Side-chain replacements in a nanobody against an outer membrane lipoprotein-sorting protein

The target is a bacterial outer membrane lipoprotein-sorting protein, with this sequence: MGRAGLFFAVLLCLAPAVRAARQESSSEVKTLLDKVDRLYRSDRSWAQIQMEVITPDWRRTLLMDCWTEGLGKTFIRVLSPARDAGAATLRNGSEMWNYFPKINKVMKVPPSMMMGAWMGSDFTNDDLVKESTLINDYYGEFFVPAAPDAALHYLRLKPRQETISLWGAIELVIRRSDLLPVREDYYDEKGRLQRTMEFTDTAEMGGRTMPRVMKMVPLSKAGHSTVIRYLDARFDEALPGDTFTLRNLQRAKTNK

The starting nanobody, numbered sequentially along its chain, is: QVQLVESGGGLVQAGGSLRLSCAASGFTYTGGLRRWYRQAPGKEREWVAAIAGRFGDTYYADSVKGRFTISRDNAKNTVYLQMNSLKPEDTAVYYCNVVDPFGPRGGREYWGQGTQVTVSA

In silico complex, binder last:
């Protein structure tokens, strides 16, 4: 007499708790995502970068130094051409500042402008401030495209439920021979392709084999593209102690 | 201490050629950004040419494109500016510049003393 109450309580405790399991990518997918996440990143980095912004009406080429520390700190300074030289971007966590040398002003980027163009390019300010990684923020699966190439991996990435992302999906194409990215296609939540990034010109830099050229093409703007070319890179070398500061942001002319 | 020494300036007639050199000492980073600037009397200093990165990518101001060639010899720690088809408006003091991204103050620039180039009509 008394077994019915205990049995009933146990059944009620088991049914409602099972729904919250987080979906995990396969071990092979996680390995690929981790490699891509780390390809251009380290605890400390420097890169010398050419950025070419192309529109139907004009073309602009910038030469820049870029320093990073972890996922949260970025400093970028334009070195040429002269009209843009000394322009700089400081990012610390989710906060971002630009320095405009012509007017000698530092301006913080407001949250409402994070989807705006960074330096007139096809990259957004949000692209620079995101602390996300593919491995942590996306669930990934292999898929078979309409015209598969046996030399390639095809991964479809969906944001995890807790992830705040512009993208409803990212399709990542990786070369099997060296596990380097070839292409990233960005889809909105309605499944419309919004932008593409192609990776080319594989080279040795900073003790790594990496694509030195990245071409970003927004599909909504015919004839627009931004081409990033890595001219050099170094990873895990000591950086100057004042690299990621507001003082350094305004320093374009003070060394002279 | 880093030092940059320019040489090869002088007087030349329009249409002539000169080759400038910039020798660096106290500096071992060979992939750094190296640039030539010039300053005419009463004018602001202007950028002329750059050579950058481990692959030696080159860049030119529109006013010199096709006439000037920047090059380097990493074994000699030296950057060159070959100036052909010189014009009187090329008359200026030419300065060598190096950017060291790992210097004590983060992206420190170094300048040479300059070398005079004078192009007569």
């Amino acid at each position: 007499m008394g077994r019915a109450g205990l049995f009933f309580a146990v059944l009620l405790c088991l049914a409602p708790a099972v729904r919250a399991a987080r979906q995990e990518s396969s071990s092979e997918v996680k390995t690929l995502l981790d490699k891509v996440d780390r390809l251009y990143r380290s605890d400390r980095s420097w890169a010398q970068i050419q950025m070419e912004v192309i529109t139907p009406d004009w073309r602009r080429t910038l030469l820049m130094d870029c320093w990073t520390e972890g996922l949260g700190k970025t400093f970028i300074r334009v070195l040429s051409p002269a009209r843009d030289a000394g322009a700089a971007t400081l990012r610390n966590g989710s906060e971002m500042w630009n320095y405009f040398p012509k007017i000698n002003k530092v301006m913080k980027v407001p949250p409402s402008m994070m989807m705006g163009a960074w330096m007139g390019s096809d990259f957004t300010n949000d692209d620079l401030v995101k602390e996300s990684t593919l491995i942590n923020d996306y669930y990934g699966e292999f898929f078979v495209p309409a015209a598969p190439d046996a030399a390639l991996h095809y991964l479809r990435l969906k944001p995890r439920q807790e992830t705040i992302s512009l993208w409803g999906a990212i399709e990542l194409v990786i070369r099997r021979s060296d596990l380097l990215p070839v292409r990233e296609d960005y889809y909105d939540e309605k499944g419309r392709l919004q932008r593409t990034m192609e990776f080319t010109d594989t080279a040795e830099m900073g003790g790594r084999t990496m694509p030195r050229v990245m071409k970003m093409v927004p599909l909504s703007k015919a004839g627009h593209s931004t081409v990033i070319r890595y001219l050099d890179a170094r990873f895990d070398e000591a950086l100057p102690g004042d690299t990621f500061t507001l003082r350094n942001l305004q320093r374009a002319k003070t060394n002279k | 201490q880093v030092q940059l020494v320019e040489s090869g300036g002088g007087l030349v007639q329009a249409g002539g050629s000169l080759r400038l050199s910039c020798a660096a000492s106290g500096f071992t980073y060979t992939g750094g950004l190296r640039r030539w600037y010039r300053q005419a009397p009463g004018k602001e200093r202007e950028w002329v040419a750059a050579i950058a990165g481990r692959f030696g990518d080159t860049y030119y101001a529109d006013s010199v494109k096709g006439r000037f060639t920047i090059s380097r010899d990493n074994a000699k720690n030296t950057v060159y500016l070959q100036m052909n088809s010189l014009k009187p408006e090329d008359t200026a003091v030419y300065y060598c510049n190096v950017v060291d991204p790992f210097g004590p103050r983060g992206g420190r620039e170094y300048w040479g003393q300059g070398t005079q180039v004078t192009v007569s009509a």

All structures and effects here come from comparing predicted interfaces, and none is measured.

The first mutant has leucine in place of Pro101 in the binder's CDR3. The proline rests against target Trp46 and Trp67, and its backbone hydrogen-bonds to Trp67. The replacement is computed to be strongly unfavorable. No reliable pose emerges, so we can only infer that leucine is too bulky for the space beside the tryptophans.

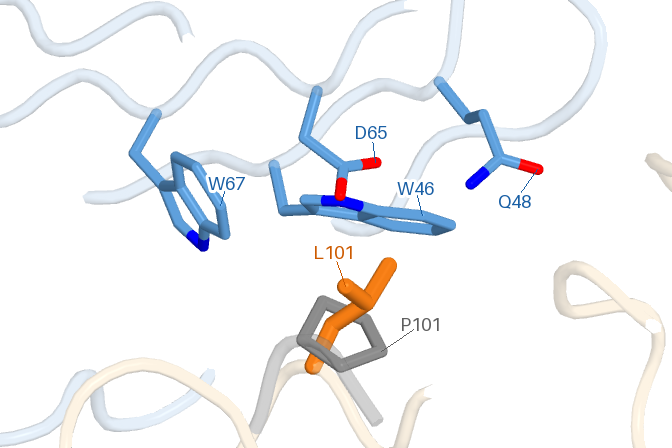
Leucine (orange) in place of Pro101 (gray), with target Trp46, Gln48, Asp65 and Trp67 (blue). Here and below, any dashes link polar atoms that lie close in one sampled model; a bond that most other predictions lack is treated as absent in the text.

In CDR2, glycine in place of Ala52 removes a methyl group that only grazes target Gln48 and Leu231. This mutant scores far below the working design. Gly52 still brushes Gln48, but binder Tyr59 loses its hydrogen bond to target Gln50. Alanine may matter mainly for holding the loop in shape.

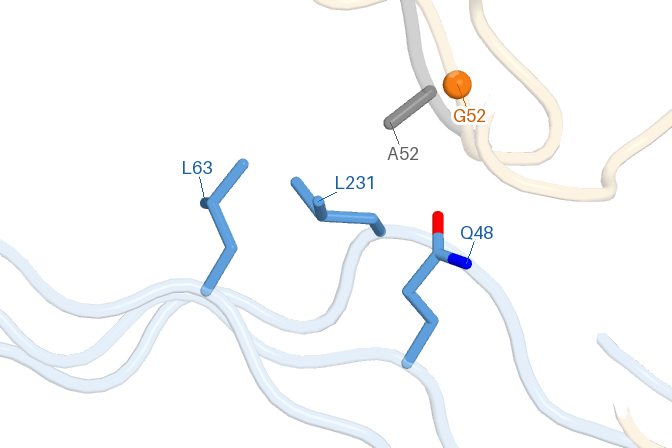
Glycine in place of Ala52, with target Gln48, Leu63 and Leu231.

Next comes serine in place of Phe55, whose CDR2 ring lies against target Ala203, Met205 and Arg212. The result is a much poorer predicted binder, with no dependable pose. A small polar side chain probably cannot cover the nonpolar surface these residues offer, which includes the arginine's hydrocarbon stem.

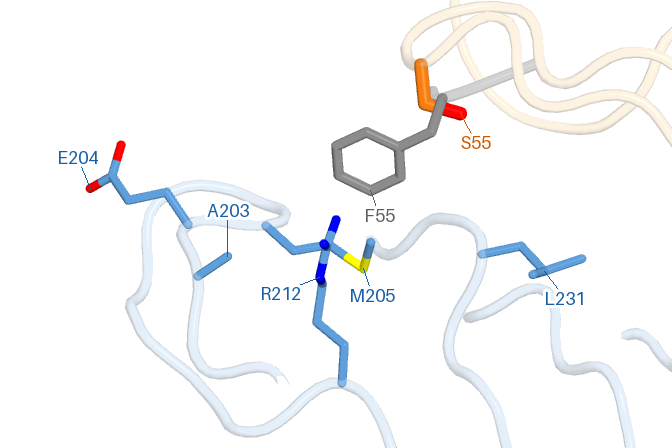
Serine in place of Phe55, with target Ala203, Met205 and Arg212.

Proline in place of Arg105 alters a CDR3 residue that sits near target Arg247 and Arg251 and hydrogen-bonds to the latter through its backbone. The modelled interface improves, and this becomes the working design. Pro105 keeps the bond and packs against target Asp242 and Arg251. Relief of repulsion between positive charges is the likely reason.

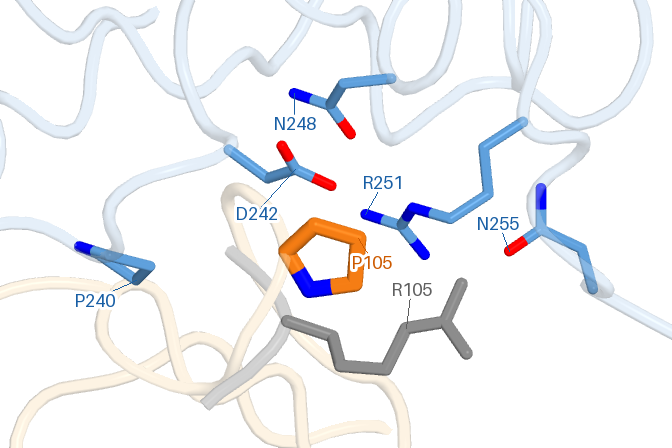
Proline in place of Arg105, with target Pro240, Asp242 and Arg251.

One residue along, histidine in place of Gly106 adds a ring where the binder has only a backbone hydrogen bond to target Arg251. The mutant scores below the working design. His106 contacts target Trp67, Pro240, Thr243 and Asn248 and hydrogen-bonds to Asn248, while binder Pro105 loses its bond to Arg251. More contacts need not mean a better fit: the ring may crowd this spot.

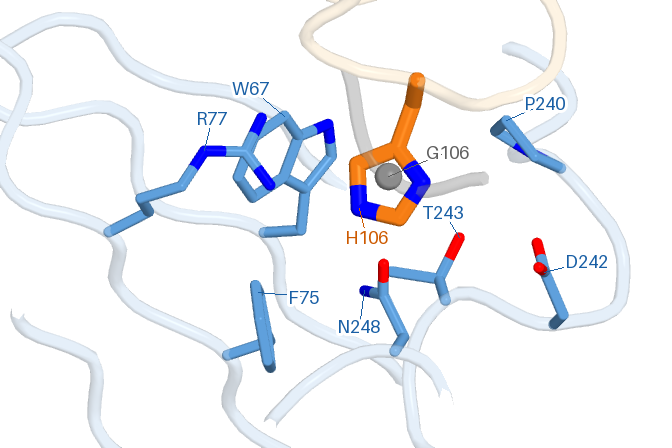
Histidine in place of Gly106, with target Trp67, Pro240, Thr243 and Asn248.

Glycine in place of Ala52 is now tried alongside Pro105, with the alanine still just skimming target Gln48 and Leu231. The modelled interface deteriorates sharply. Binder Leu33 and Phe55 gain contacts, but three CDR2 hydrogen bonds vanish: Gly53 to target Gln48, Arg54 to Leu231 and Tyr59 to Gln50. This again suggests that alanine supports the surrounding loop.

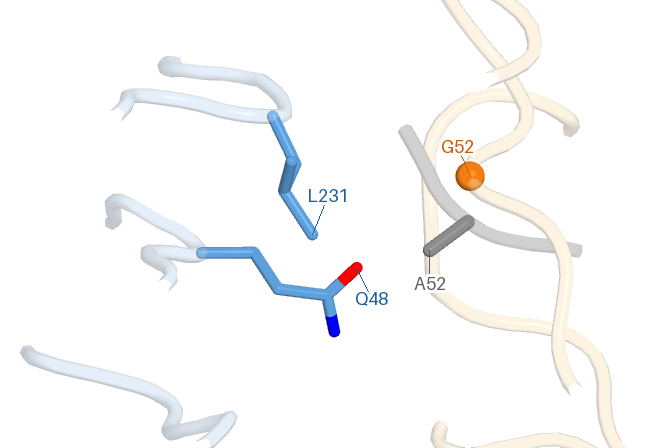
Glycine in place of Ala52, with target Gln48 and Leu231.

Valine in place of Pro101 puts a branched side chain where the binder meets target Trp46 and Trp67. It is computed to be highly unfavorable, and the model finds no convincing pose. Though smaller than leucine, valine branches next to the backbone and may still crowd the site or distort the loop.

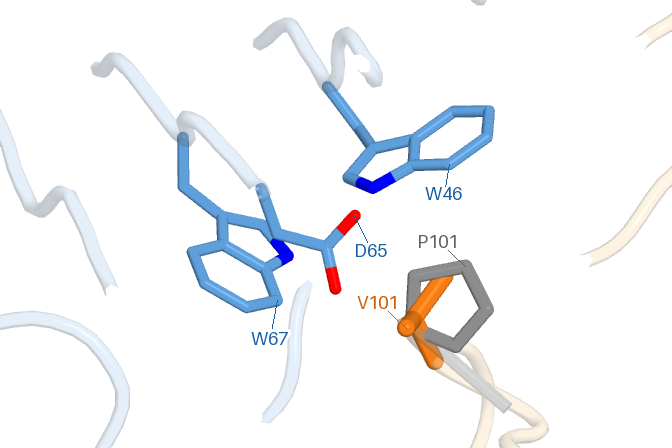
Valine in place of Pro101, with target Trp46, Asp65 and Trp67.

In CDR1, phenylalanine in place of Gly32 enlarges a residue that hardly reaches target Gln48. The mutant scores level with the working design and is not kept. The ring only grazes target Arg234. Binder Arg54 gains a backbone hydrogen bond to target Asp232, while Gly106 and Gly107 lose theirs to Arg251, so gains and losses may cancel.

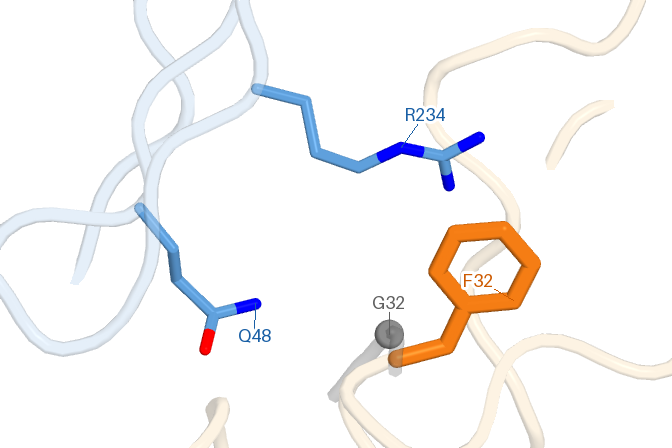
Phenylalanine in place of Gly32, with target Gln48 and Arg234.

Alanine in place of Glu109 removes a CDR3 charge in faint contact with target Lys253 and Thr254. The replacement is computed to be neutral and is set aside. Ala109 has no lasting contact, and binder Pro105 and Gly107 lose backbone bonds to target Arg251. Apparently neither those bonds nor the glutamate contributes much.

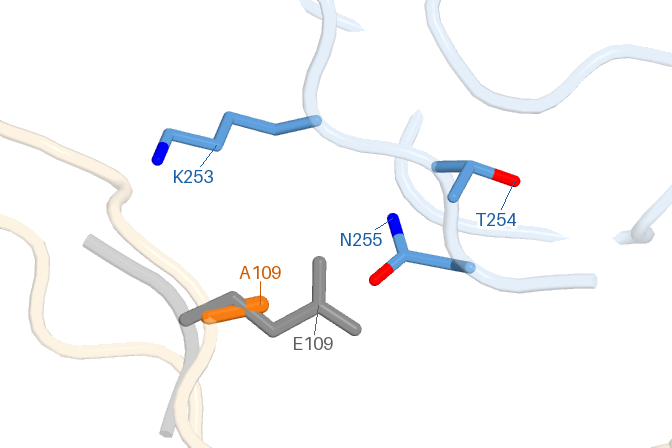
Alanine in place of Glu109, with target Lys253, Thr254 and Asn255.

Lysine in place of Gly53 changes a CDR2 residue whose backbone hydrogen-bonds to target Gln48. The modelled interface is about as good as before, and the working design stays. Lys53 makes no consistent contact, and binder Arg54 loses its backbone bond to target Leu231. Binder Gly32 and Leu33 form backbone bonds to target Asp232 and Gln48, respectively, perhaps compensating.

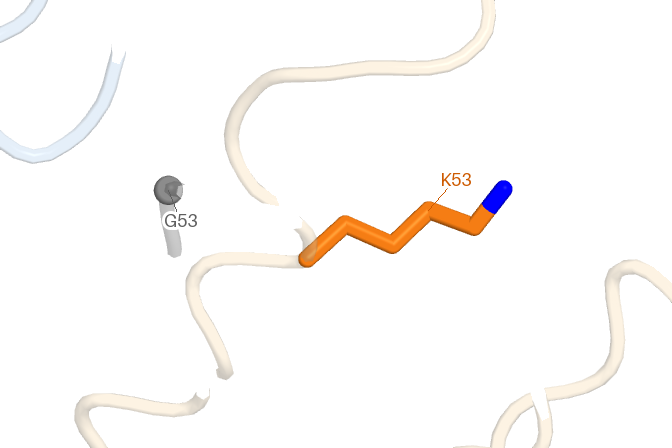
Lysine in place of Gly53, with the old binder laid onto the new pose and no target residue near enough to draw.

Alanine in place of Gly106 adds a methyl group to the CDR3 residue whose backbone bonds to target Arg251. This is a better predicted binder, and it becomes the working design. Ala106 nestles against target Trp67, Pro240 and Thr243, although binder Pro105 and Gly107 lose their bonds to Arg251. The site seems to suit a small nonpolar group better than a larger, more polar histidine.

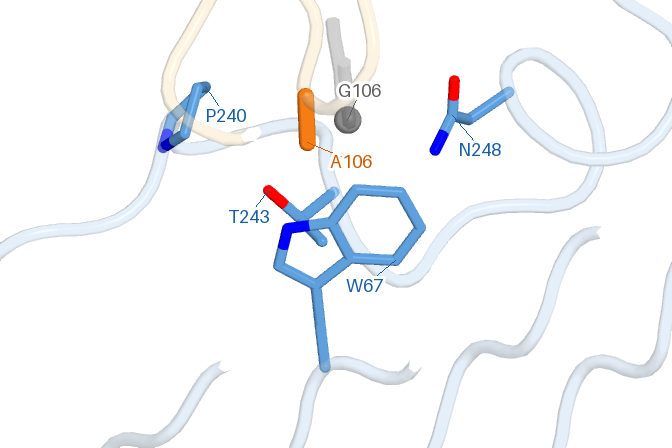
Alanine in place of Gly106, with target Trp67, Pro240 and Thr243.

Phenylalanine in place of Gly32 returns, now with Ala106 present and the glycine still barely reaching target Gln48. The mutant scores above the working design and is carried forward. Phe32 merely brushes target Arg234, while binder Arg54 shifts its packing from target Asp232 to Met205 and gains a backbone bond to Asp232. The benefit looks indirect, and the contacts do not clearly explain why it appears only in this background.

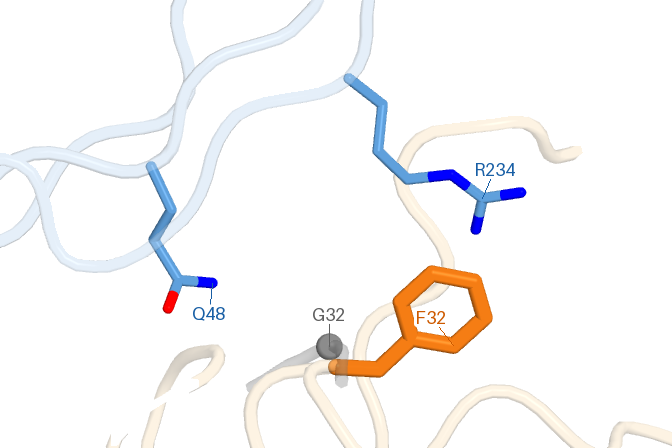
Phenylalanine in place of Gly32 in the Ala106 design, with target Gln48 and Arg234.

Arginine in place of Pro101 brings a long, charged side chain to the binder's contact with target Trp46 and Trp67. It scores far below the working design and yields no trustworthy pose. Arginine can stack on tryptophan, but here there is probably too little room.

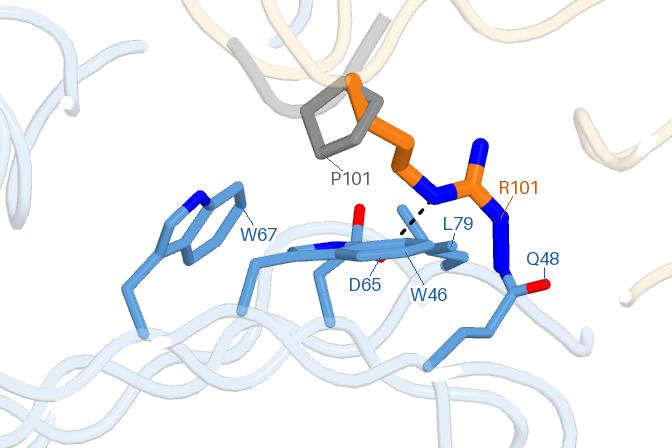
Arginine in place of Pro101, with target Trp46, Asp65 and Trp67.

Glycine in place of Pro101 removes the ring that lies against those same target tryptophans. The modelled interface is essentially unchanged, and proline is retained. Gly101 keeps the backbone bond to target Trp67, and binder Phe32 now packs against Trp46. With that possible help the ring is dispensable, which suggests that leucine, valine and arginine suffer from their size or shape.

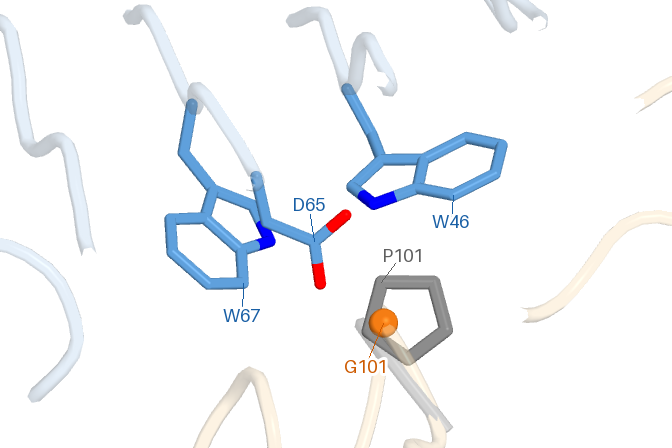
Glycine in place of Pro101, with target Trp46, Asp65 and Trp67.

Tyrosine in place of Phe102 adds a hydroxyl to a CDR3 ring set among target Trp46, Arg234, Glu237 and Leu239. The mutant is an equally good predicted binder and is not adopted. Tyr102 keeps all these contacts except Arg234 and adds no hydrogen bond, so the shared aromatic ring probably does the work.

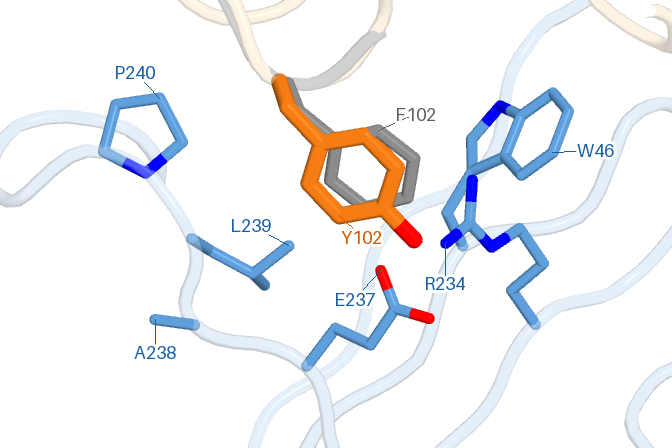
Tyrosine in place of Phe102, with target Trp46, Arg234, Glu237 and Leu239.

Lysine in place of Arg54 keeps the positive charge in CDR2. The arginine packs against target Glu204 and Met205 and hydrogen-bonds to the Glu204 backbone, while its own backbone bonds to Leu231 and Asp232. The computed effect is negligible, so arginine stays. Lys54 loses the packing but preserves all three bonds, which appear to matter more.

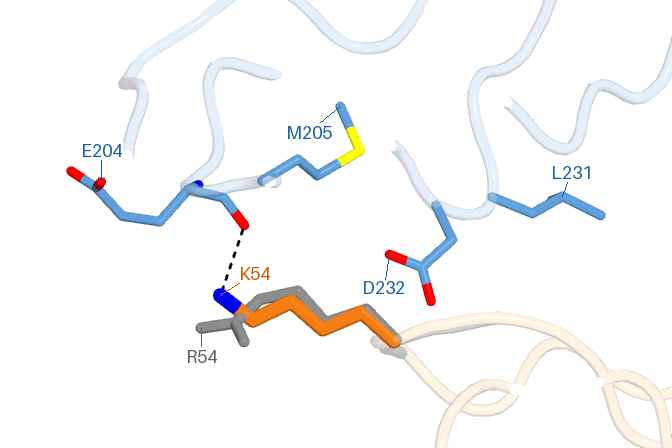
Lysine in place of Arg54, with target Glu204, Met205, Leu231 and Asp232.

Tyrosine in place of Pro105 exchanges the CDR3 ring lying against target Arg251 for a larger one. The mutant scores about the same as the working design, which is retained. Tyr105 also packs against Arg251, though binder Pro104 and Ala106 lose contact with target Pro240. Since two very different uncharged residues serve here, the earlier gain probably owes more to removing arginine's charge than to proline's rigidity.

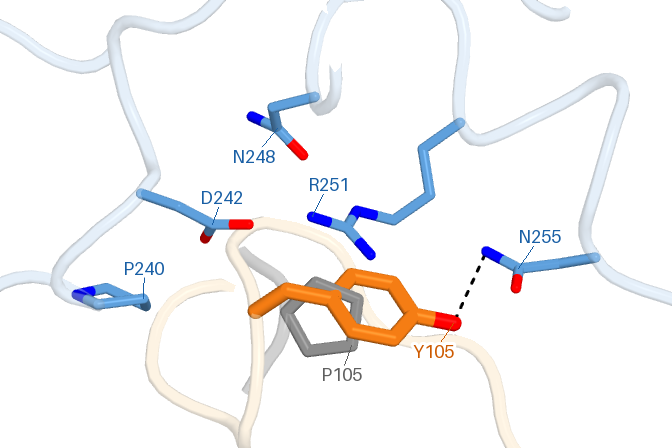
Tyrosine in place of Pro105, with target Pro240, Asp242 and Arg251.

The best design carries Phe32, Pro105 and Ala106. It is a much better predicted binder than the starting nanobody, and its interface is modelled with confidence.

Its sequence is: QVQLVESGGGLVQAGGSLRLSCAASGFTYTGFLRRWYRQAPGKEREWVAAIAGRFGDTYYADSVKGRFTISRDNAKNTVYLQMNSLKPEDTAVYYCNVVDPFGPPAGREYWGQGTQVTVSA

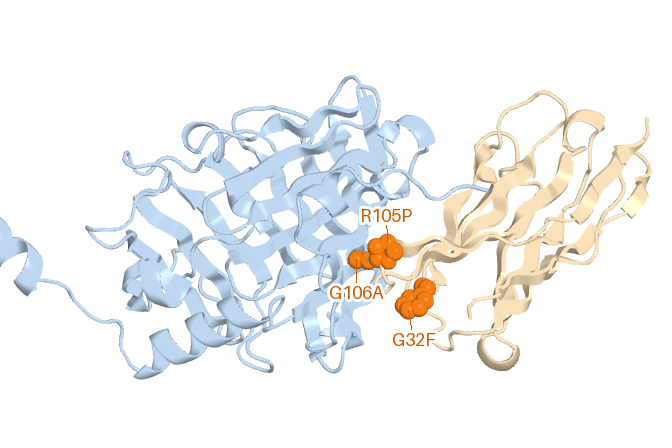
The final complex, with the target pale blue, the binder pale orange and the side chains that differ from the start as orange spheres.

In CDR3, the predictions favor a compact proline or glycine at binder position 101, with its backbone bonded to target Trp67, and either phenylalanine or tyrosine at 102 against target Trp46 and Leu239. They prefer an uncharged residue at 105, beside target Arg251, and a small nonpolar alanine at 106, against target Trp67, Pro240 and Thr243.

In CDR2, they favor alanine at 52, arginine or lysine at 54 to bond with the target's Glu204 backbone, and phenylalanine at 55 to cover target Ala203, Met205 and Arg212. In CDR1, phenylalanine at 32 helps once Ala106 is present. Binder Tyr29, Leu33, Arg35, Asp57 and Tyr59 also contact the target, including a salt bridge from Asp57 to target Arg212, but their importance is untested.

The predictions argue against glycine at binder position 52, serine at 55, bulky or branched side chains at 101, positive charge at 105 and a ring as large as histidine's at 106.